Binder design against an Actinomycetes VapC toxin, trial by trial

The target is a VapC-family toxin of a type II toxin-antitoxin system, from Actinomycetes; the sequence shown may be one domain of it.

Target sequence: MYTTAVTVAEIRYGIARLPDGQRRDSLQQAANEIFAAFPRQVLPFDLAAAGAYADVVAGRDRIGRPIDGFDAQIAAICRTQVAALATRNTKDFADTGIEVVDPWQGTAAEDR

Starting binder, 82 residues: DKKEIIKSLKKALKKYKNKGTENIIEVFEKLLKVFLKYGKLSEEKLEILENFIISFLDEAKNGKPPKIIFDHKSFFTLFFED

Everything said here about structure or binding comes from computer prediction, and none of it has been measured in a laboratory.

Trial 1 is F70M+F80Y, made on the starting design, which is the first running best. Phe70, in the binder's only strand, packs against the target's Met1 and Ala86 and pairs through its backbone with Tyr2 and Thr3. Phe80, near the end of helix 4, lies against Leu27 and Ala30, and its backbone hydrogen-bonds to Arg23. Here's what F70M+F80Y does to this binder: it is predicted to lower affinity. The model gives no reliable placement for the variant, so its new contacts can't be read. One plausible factor is that both swaps give up a plain aromatic ring in a greasy setting, but the two aren't separated. The starting design stays the running best.

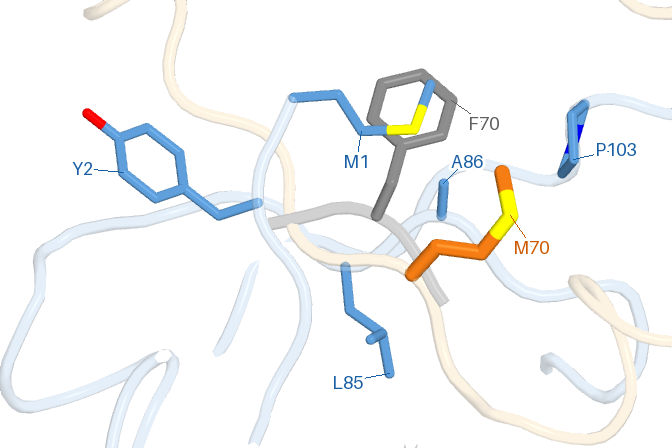
Close-up of F70M, with the old side chain gray, the new one orange and the target's Met1, Tyr2, Leu85, Ala86 and Pro103 blue. In every panel, a dashed line is a polar contact in that particular model; a bond that most other predictions lack is treated as absent in the text.

Trial 2 is I69V+H72L. Ile69, in the strand, packs against a broad set of target residues, including Tyr2, Leu43, Cys78 and Ala83, and its backbone pairs with Ala84 and Ala86. His72, at the start of helix 4, packs on Thr3 and hydrogen-bonds to it. The I69V+H72L change is predicted to help binding. Val69 keeps the backbone pairing and touches fewer residues: Thr3, Cys78 and Leu85. Leu72 loses the hydrogen bond but now reaches Ile34 and Phe38 as well as Thr3. A greasy side chain probably suits those two neighbors better than histidine does, though the trial doesn't say which swap matters. This design becomes the running best.

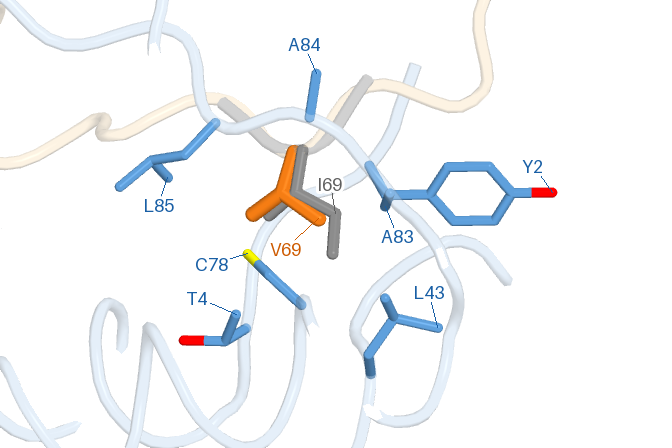
Close-up of I69V beside the target's Tyr2, Thr4, Leu43, Cys78, Ala83, Ala84 and Leu85.

Trial 3 is V27M+F79L. Val27, in helix 2, packs on the target's Met1 and Phe38. Phe79, in helix 4, rests against Trp104. In this binder, V27M+F79L is not expected to alter binding. Met27 touches the same two residues, which makes sense for one flexible hydrophobic side chain replacing another. Leu79 has no lasting contact with the target, so the touch on Trp104 seems to contribute little. The running best is unchanged.

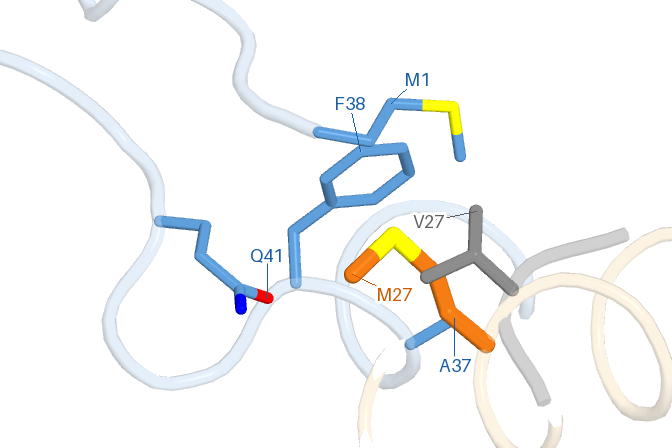
Close-up of V27M beside the target's Met1, Ala37, Phe38 and Gln41.

Trial 4 is V69I+F79V+E81D. The first swap puts back the isoleucine of the starting design, where Val69 now packs on Thr3, Cys78 and Leu85. Phe79 again starts out against Trp104, and Glu81, in the tail, sits at the edge of contact with Arg23. Here's what V69I+F79V+E81D does to this binder: it is predicted to leave affinity about where it was. Ile69 regains Leu43, Ile77, Gln81 and Ala83 and keeps its backbone pairing, while Val79 loses Trp104 and Asp81 stays marginal. The extra contacts at position 69 bring no visible gain, perhaps because valine already covers enough of that greasy patch. The running best stays.

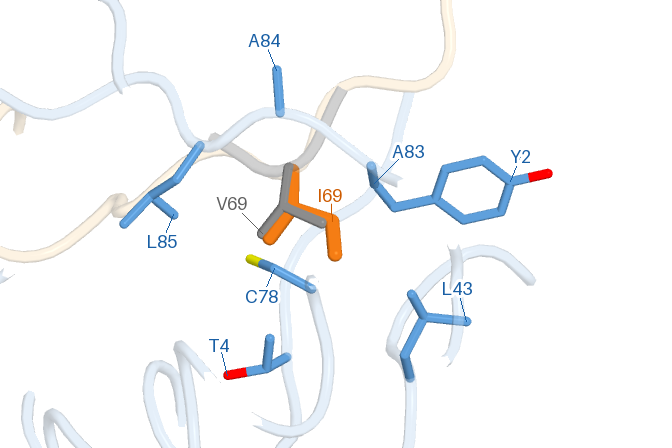
Close-up of V69I beside the target's Tyr2, Thr4, Leu43, Cys78, Ala83, Ala84 and Leu85.

Trial 5 is Y38V+L72Q+F80Y. Tyr38, in helix 2, packs among Ser26, Gln29, Ala30 and Glu33 and hydrogen-bonds to Gln29 and Glu33. Leu72 covers Thr3, Ile34 and Phe38, and Phe80 covers Leu27, Ala30 and Ile34. The Y38V+L72Q+F80Y change is predicted to hurt binding. Again the variant has no trustworthy pose, so there are no new contacts to compare. Valine can't make tyrosine's side-chain hydrogen bonds, and glutamine brings polarity to a greasy spot; either could contribute, but the trial can't divide the loss among three swaps. The running best carries on.

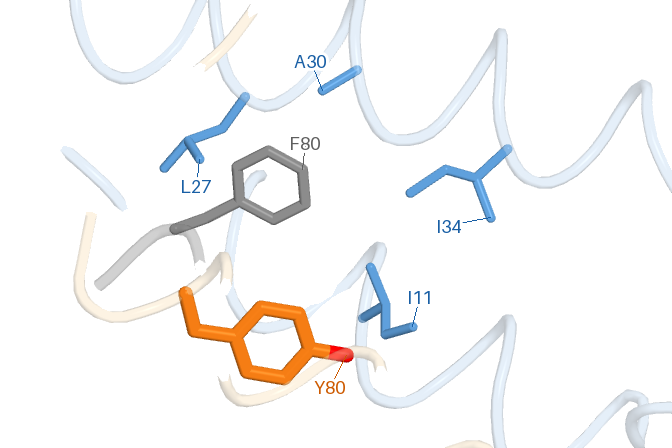
Close-up of F80Y, the variant laid onto the earlier design's pose, with the target's Ile11, Leu27, Ala30 and Ile34.

Trial 6 is I48M+E59Y, both in helix 3. Ile48 packs on the target's Trp104. Glu59 has no steady contact with the target at all. In this binder, I48M+E59Y is predicted to boost binding by a large margin. Tyr59 now hydrogen-bonds to Glu99 and packs on Val101, while residue 48 hydrogen-bonds to Trp104 through its backbone. Tyrosine offers both a ring and a hydroxyl where glutamate would have set one negative charge near another, so it is a reasonable candidate for much of the gain, although I48M came with it. This design becomes the running best.

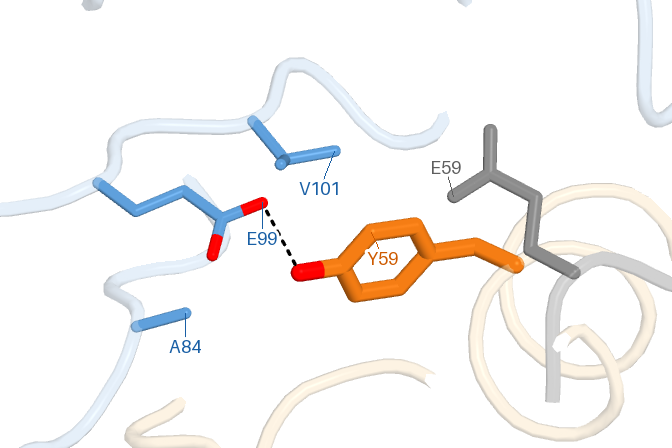
Close-up of E59Y, the old binder laid onto the new pose, beside the target's Ala84, Glu99 and Val101.

Trial 7 is D58K+K73N. Asp58, in helix 3, comes only marginally near Ala109. Lys73, in helix 4, packs on Glu10 and Ile11. Here's what D58K+K73N does to this binder: it is predicted to lower affinity. Lys58 is just as marginal, now near Thr107, and Asn73 keeps Ile11 but loses Glu10. Elsewhere, Tyr59 loses its hydrogen bond to Glu99, and Ser74 loses one to Asn89. Those losses may matter, but the contacts don't show which swap causes them. The running best stays as it was.

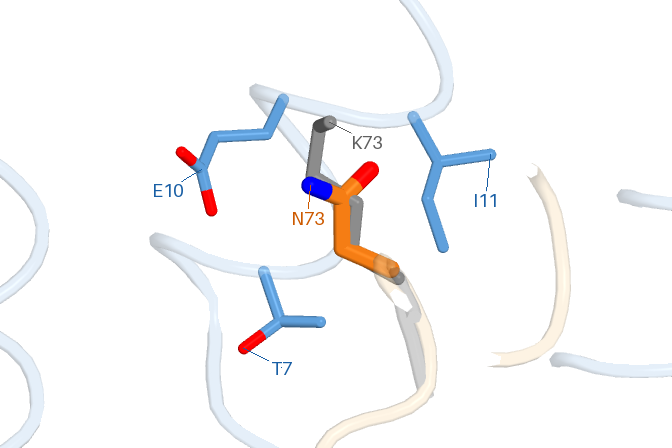
Close-up of K73N beside the target's Thr7, Glu10 and Ile11.

Trial 8 is S55K+I68V. Ser55, in helix 3, only grazes the target's Pro103. Ile68, in the strand, pairs with Tyr2 backbone to backbone. The S55K+I68V change is predicted to hurt binding. Lys55 reaches Trp104 and packs on it, and Val68 keeps the pairing with Tyr2. On paper the contacts look no poorer at either position, so they don't explain the result. The running best is kept.

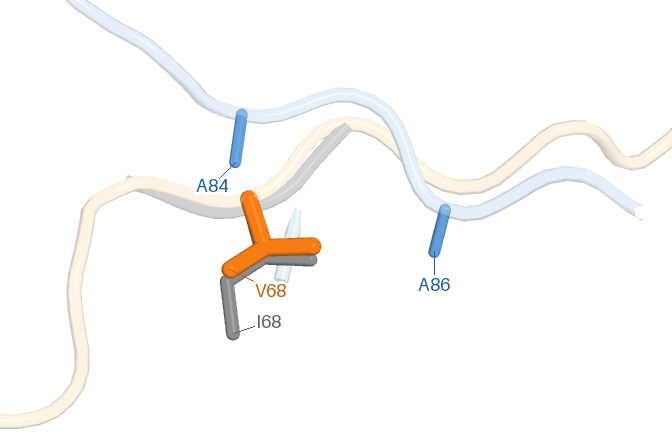
Close-up of I68V beside the target's Ala84 and Ala86.

Trial 9 is D58K+Y59F+V69I. Asp58 is the marginal neighbor of Ala109, Tyr59 holds Glu99 by a hydrogen bond and packs on Val101, and Val69 packs on Cys78 and Leu85. In this binder, D58K+Y59F+V69I is predicted to reduce binding. Phe59 still packs on Val101 but has no hydroxyl, and the bond to Glu99 is gone. Ile69 adds Leu43 and Ala83, and Lys58 touches nothing steadily. The missing hydroxyl is a likely contributor, with D58K also in question. The running best doesn't move.

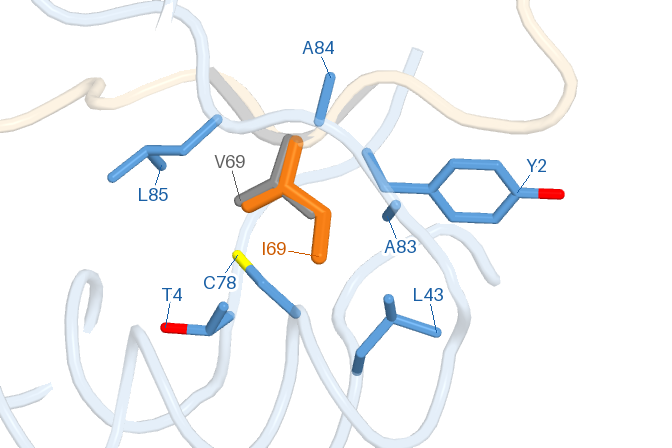
Close-up of V69I in this trial's design, beside the target's Tyr2, Thr4, Leu43, Cys78, Ala83, Ala84 and Leu85.

Trial 10 is V34I+S55R+K67Y. Val34, in helix 2, packs on Ala30, Glu33 and Ile34. Ser55 grazes Pro103. Lys67, in the strand, packs on Tyr2, Gln81 and Ala83, hydrogen-bonds to Gln81 and pairs with the backbone of Ala84. Here's what V34I+S55R+K67Y does to this binder: it is predicted to lower affinity. Ile34 keeps every contact of the valine, and Arg55 packs on Pro103. Tyr67 keeps its backbone pairing but loses Gln81. The contacts don't single out a cause. The running best remains.

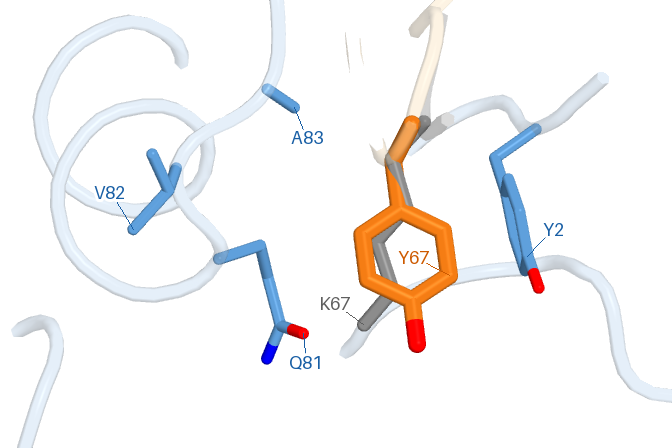
Close-up of K67Y beside the target's Tyr2, Gln81, Val82 and Ala83.

Trial 11 is N51D+D71S. Asn51, in helix 3, sits at the fringe of Trp104. Asp71, in the loop between strand and helix 4, pairs with the backbone of Ala86 and also packs on Thr87 and hydrogen-bonds to it. The N51D+D71S change is predicted to hurt binding. Ser71 keeps the backbone pairing and the packing but not the hydrogen bond to Thr87, and Asp51 loses its slight touch. The shorter serine giving up that bond is a fair guess at part of the cost. The running best holds.

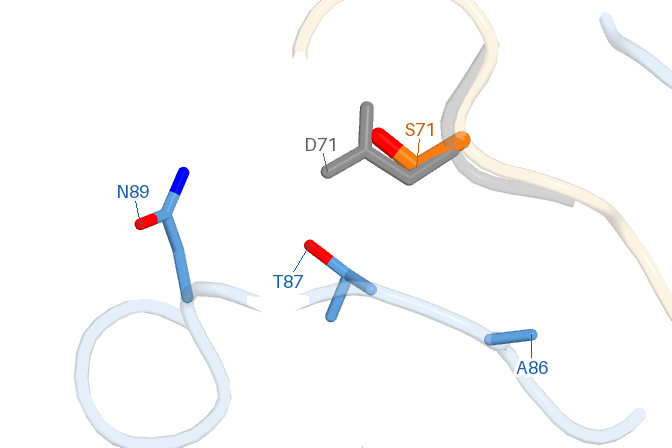
Close-up of D71S beside the target's Ala86, Thr87 and Asn89.

Trial 12 is K67S+K73N. Lys67 has the Gln81 hydrogen bond and the strand pairing described above, and Lys73 packs on Glu10 and Ile11. In this binder, K67S+K73N is not expected to alter binding. Ser67 loses Gln81 but keeps Tyr2, Ala83 and the backbone pairing; Asn73 keeps only Ile11. The strand pairing probably matters more at position 67 than the side chain's reach. Since K73N is tolerated here, suspicion in trial 7 shifts toward D58K. The running best is unchanged.

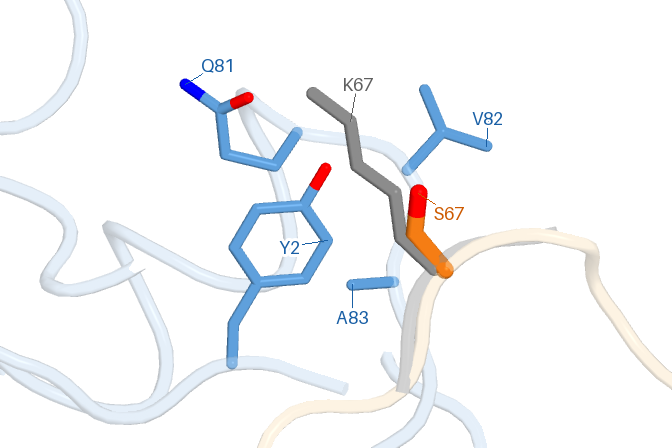
Close-up of K67S beside the target's Tyr2, Gln81, Val82 and Ala83.

Trial 13 is Y38W+I68F. Tyr38 packs on Gln29, Ala30 and Glu33 and hydrogen-bonds to Glu33, while Ile68 pairs with the backbone of Tyr2. Here's what Y38W+I68F does to this binder: it is predicted to lower affinity. Trp38 keeps the bond to Glu33 and adds Ser26, and Phe68 keeps its pairing and adds Ala84, Ala86 and Val101. More contact doesn't mean a better prediction here, and the contacts don't say why. The running best stays.

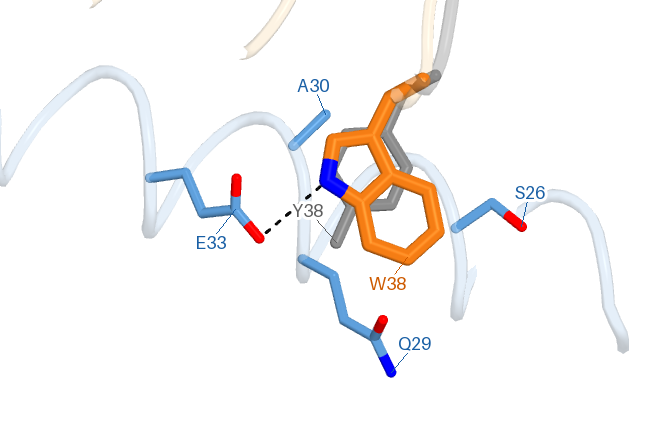
Close-up of Y38W beside the target's Ser26, Gln29, Ala30 and Glu33.

Trial 14 is K37N+V69L. Lys37, in helix 2, forms a salt bridge with the target's Glu33. Val69 packs on Cys78 and Leu85. The K37N+V69L change is predicted to hurt binding. Asn37 has no steady contact, whereas Leu69 keeps its backbone pairing and adds Thr3 and Thr4. Losing a positive charge opposite Glu33 is the simpler explanation, though leucine's different shape isn't ruled out. The running best is kept.

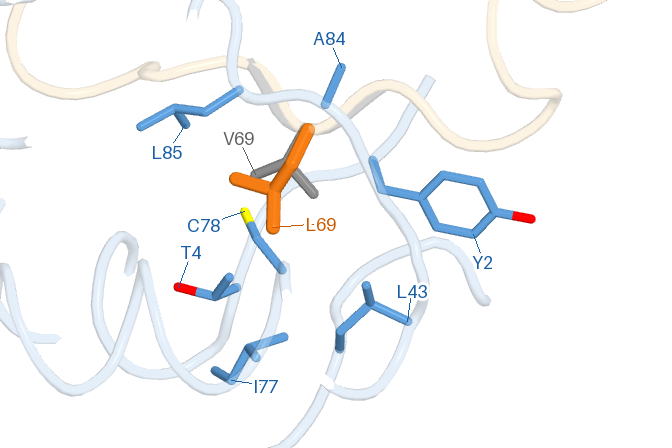
Close-up of V69L beside the target's Tyr2, Thr4, Leu43, Ile77, Cys78, Ala84 and Leu85.

Trial 15 is N51Y+K73E+F79I. Asn51 is at the fringe of Trp104, Lys73 lies against Glu10 and Ile11, and Phe79 packs on Trp104. In this binder, N51Y+K73E+F79I is predicted to reduce binding. Tyr51 gains packing on Trp104 and Ile79 loses it. Glu73 still packs on Ile11 but now puts a negative charge close to Glu10, and that repulsion probably counts against it. The running best stands.

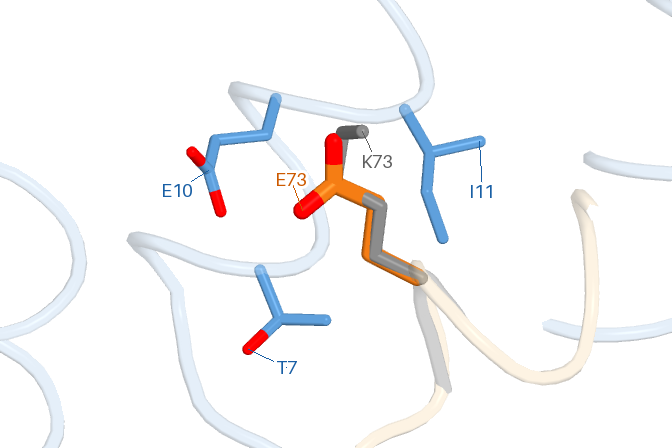
Close-up of K73E beside the target's Thr7, Glu10 and Ile11.

Trial 16 is S74N+F76W, both in helix 4. Ser74 hydrogen-bonds to Asn89. Phe76 is buried among Ile11, Ile15, Leu27, Ala30, Ala31 and Ile34. Here's what S74N+F76W does to this binder: it is predicted to lower affinity. Asn74 trades Asn89 for the backbone of Arg88, and Trp76 touches the same six residues as before. Tryptophan may simply be too large for a spot phenylalanine already fills, but S74N can't be cleared. The running best remains.

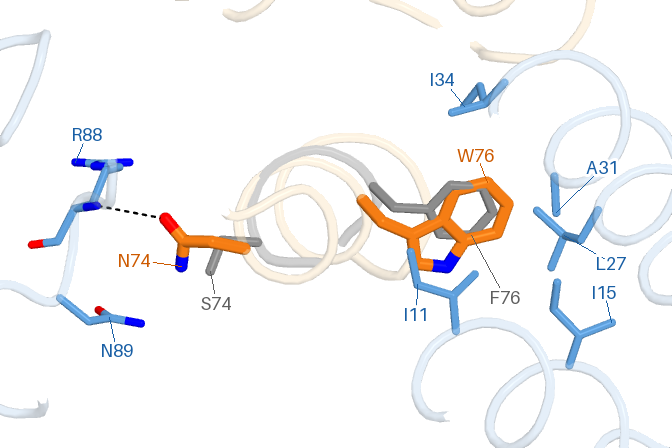
Close-up of F76W and S74N beside the target's Ile11, Ile15, Leu27, Ala31, Ile34, Arg88 and Asn89.

Trial 17 is F52V+S55N+L78S. Phe52, in helix 3, packs on Pro103 and Trp104, Ser55 grazes Pro103, and Leu78, in helix 4, packs on Trp104. The F52V+S55N+L78S change is predicted to help binding by a large margin. Val52 keeps both contacts. The side chain of Asn55 hydrogen-bonds to the backbone of Pro103 and Gln105, and Ser78 hydrogen-bonds to Arg88 and Trp104 while still packing on the latter. The new polar contacts are the likeliest reason, but the three swaps aren't separated. This design becomes the running best.

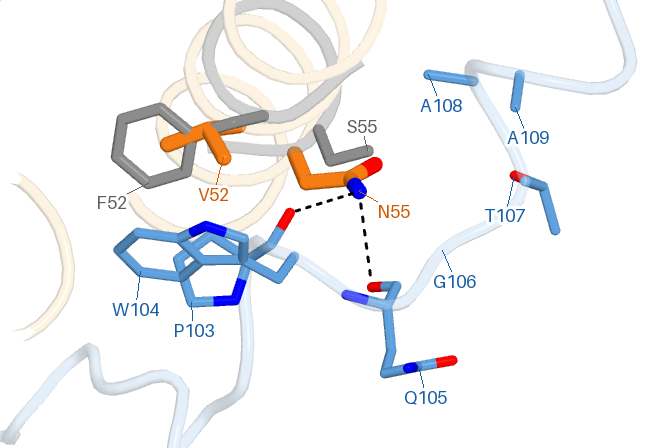
Close-up of S55N and F52V beside the target's Pro103, Trp104, Gln105, Gly106, Thr107, Ala108 and Ala109.

That design is also the overall best, predicted to bind far better than the starting one. It carries I48M, F52V, S55N, E59Y, I69V, H72L and L78S: DKKEIIKSLKKALKKYKNKGTENIIEVFEKLLKVFLKYGKLSEEKLEMLENVIINFLDYAKNGKPPKIVFDLKSFFTSFFED

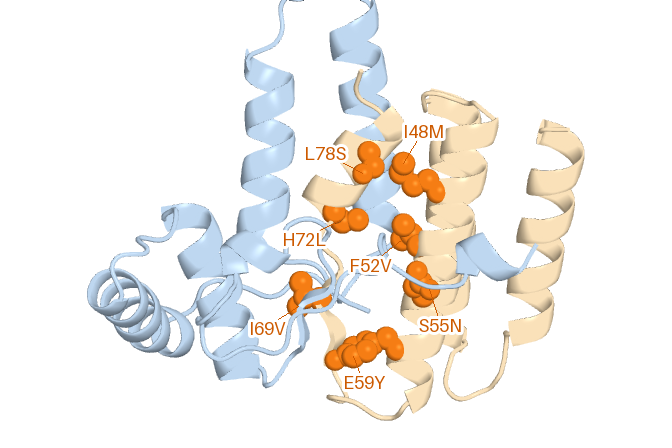
The whole final complex, target pale blue and binder pale orange, with the side chains that differ from the start as orange spheres.

What the predictions favor is a binder that covers this target's greasy surface and places a few polar groups precisely around it. Helix 4 does much of the covering: position 72 favors leucine, and positions 76 and 80 favor phenylalanine, although every swap there was tested in company. In the strand, backbone pairing with Tyr2, Ala84 and Ala86 runs through every design with a readable pose. Position 69 takes valine or isoleucine about equally well, with leucine doubtful, and position 67 tolerates serine.

The polar positions look more particular. Position 59 favors tyrosine, which packs on Val101 and bonds to Glu99. Position 55 favors asparagine; lysine and arginine there appear only in designs predicted to be worse. Serine at 78 comes with the same large gain as Asn55, so their shares are unknown. Lysine at 37, facing Glu33, and aspartate at 71, facing Thr87, look worth keeping.

The things to avoid, with the same caution about combined swaps, are a negative charge at 73 near Glu10, lysine at 58, and larger aromatics at 38, 68 and 76, where holding or adding contacts brought no predicted benefit. Phe79 seems free to change, since losing its touch on Trp104 was neutral in two trials.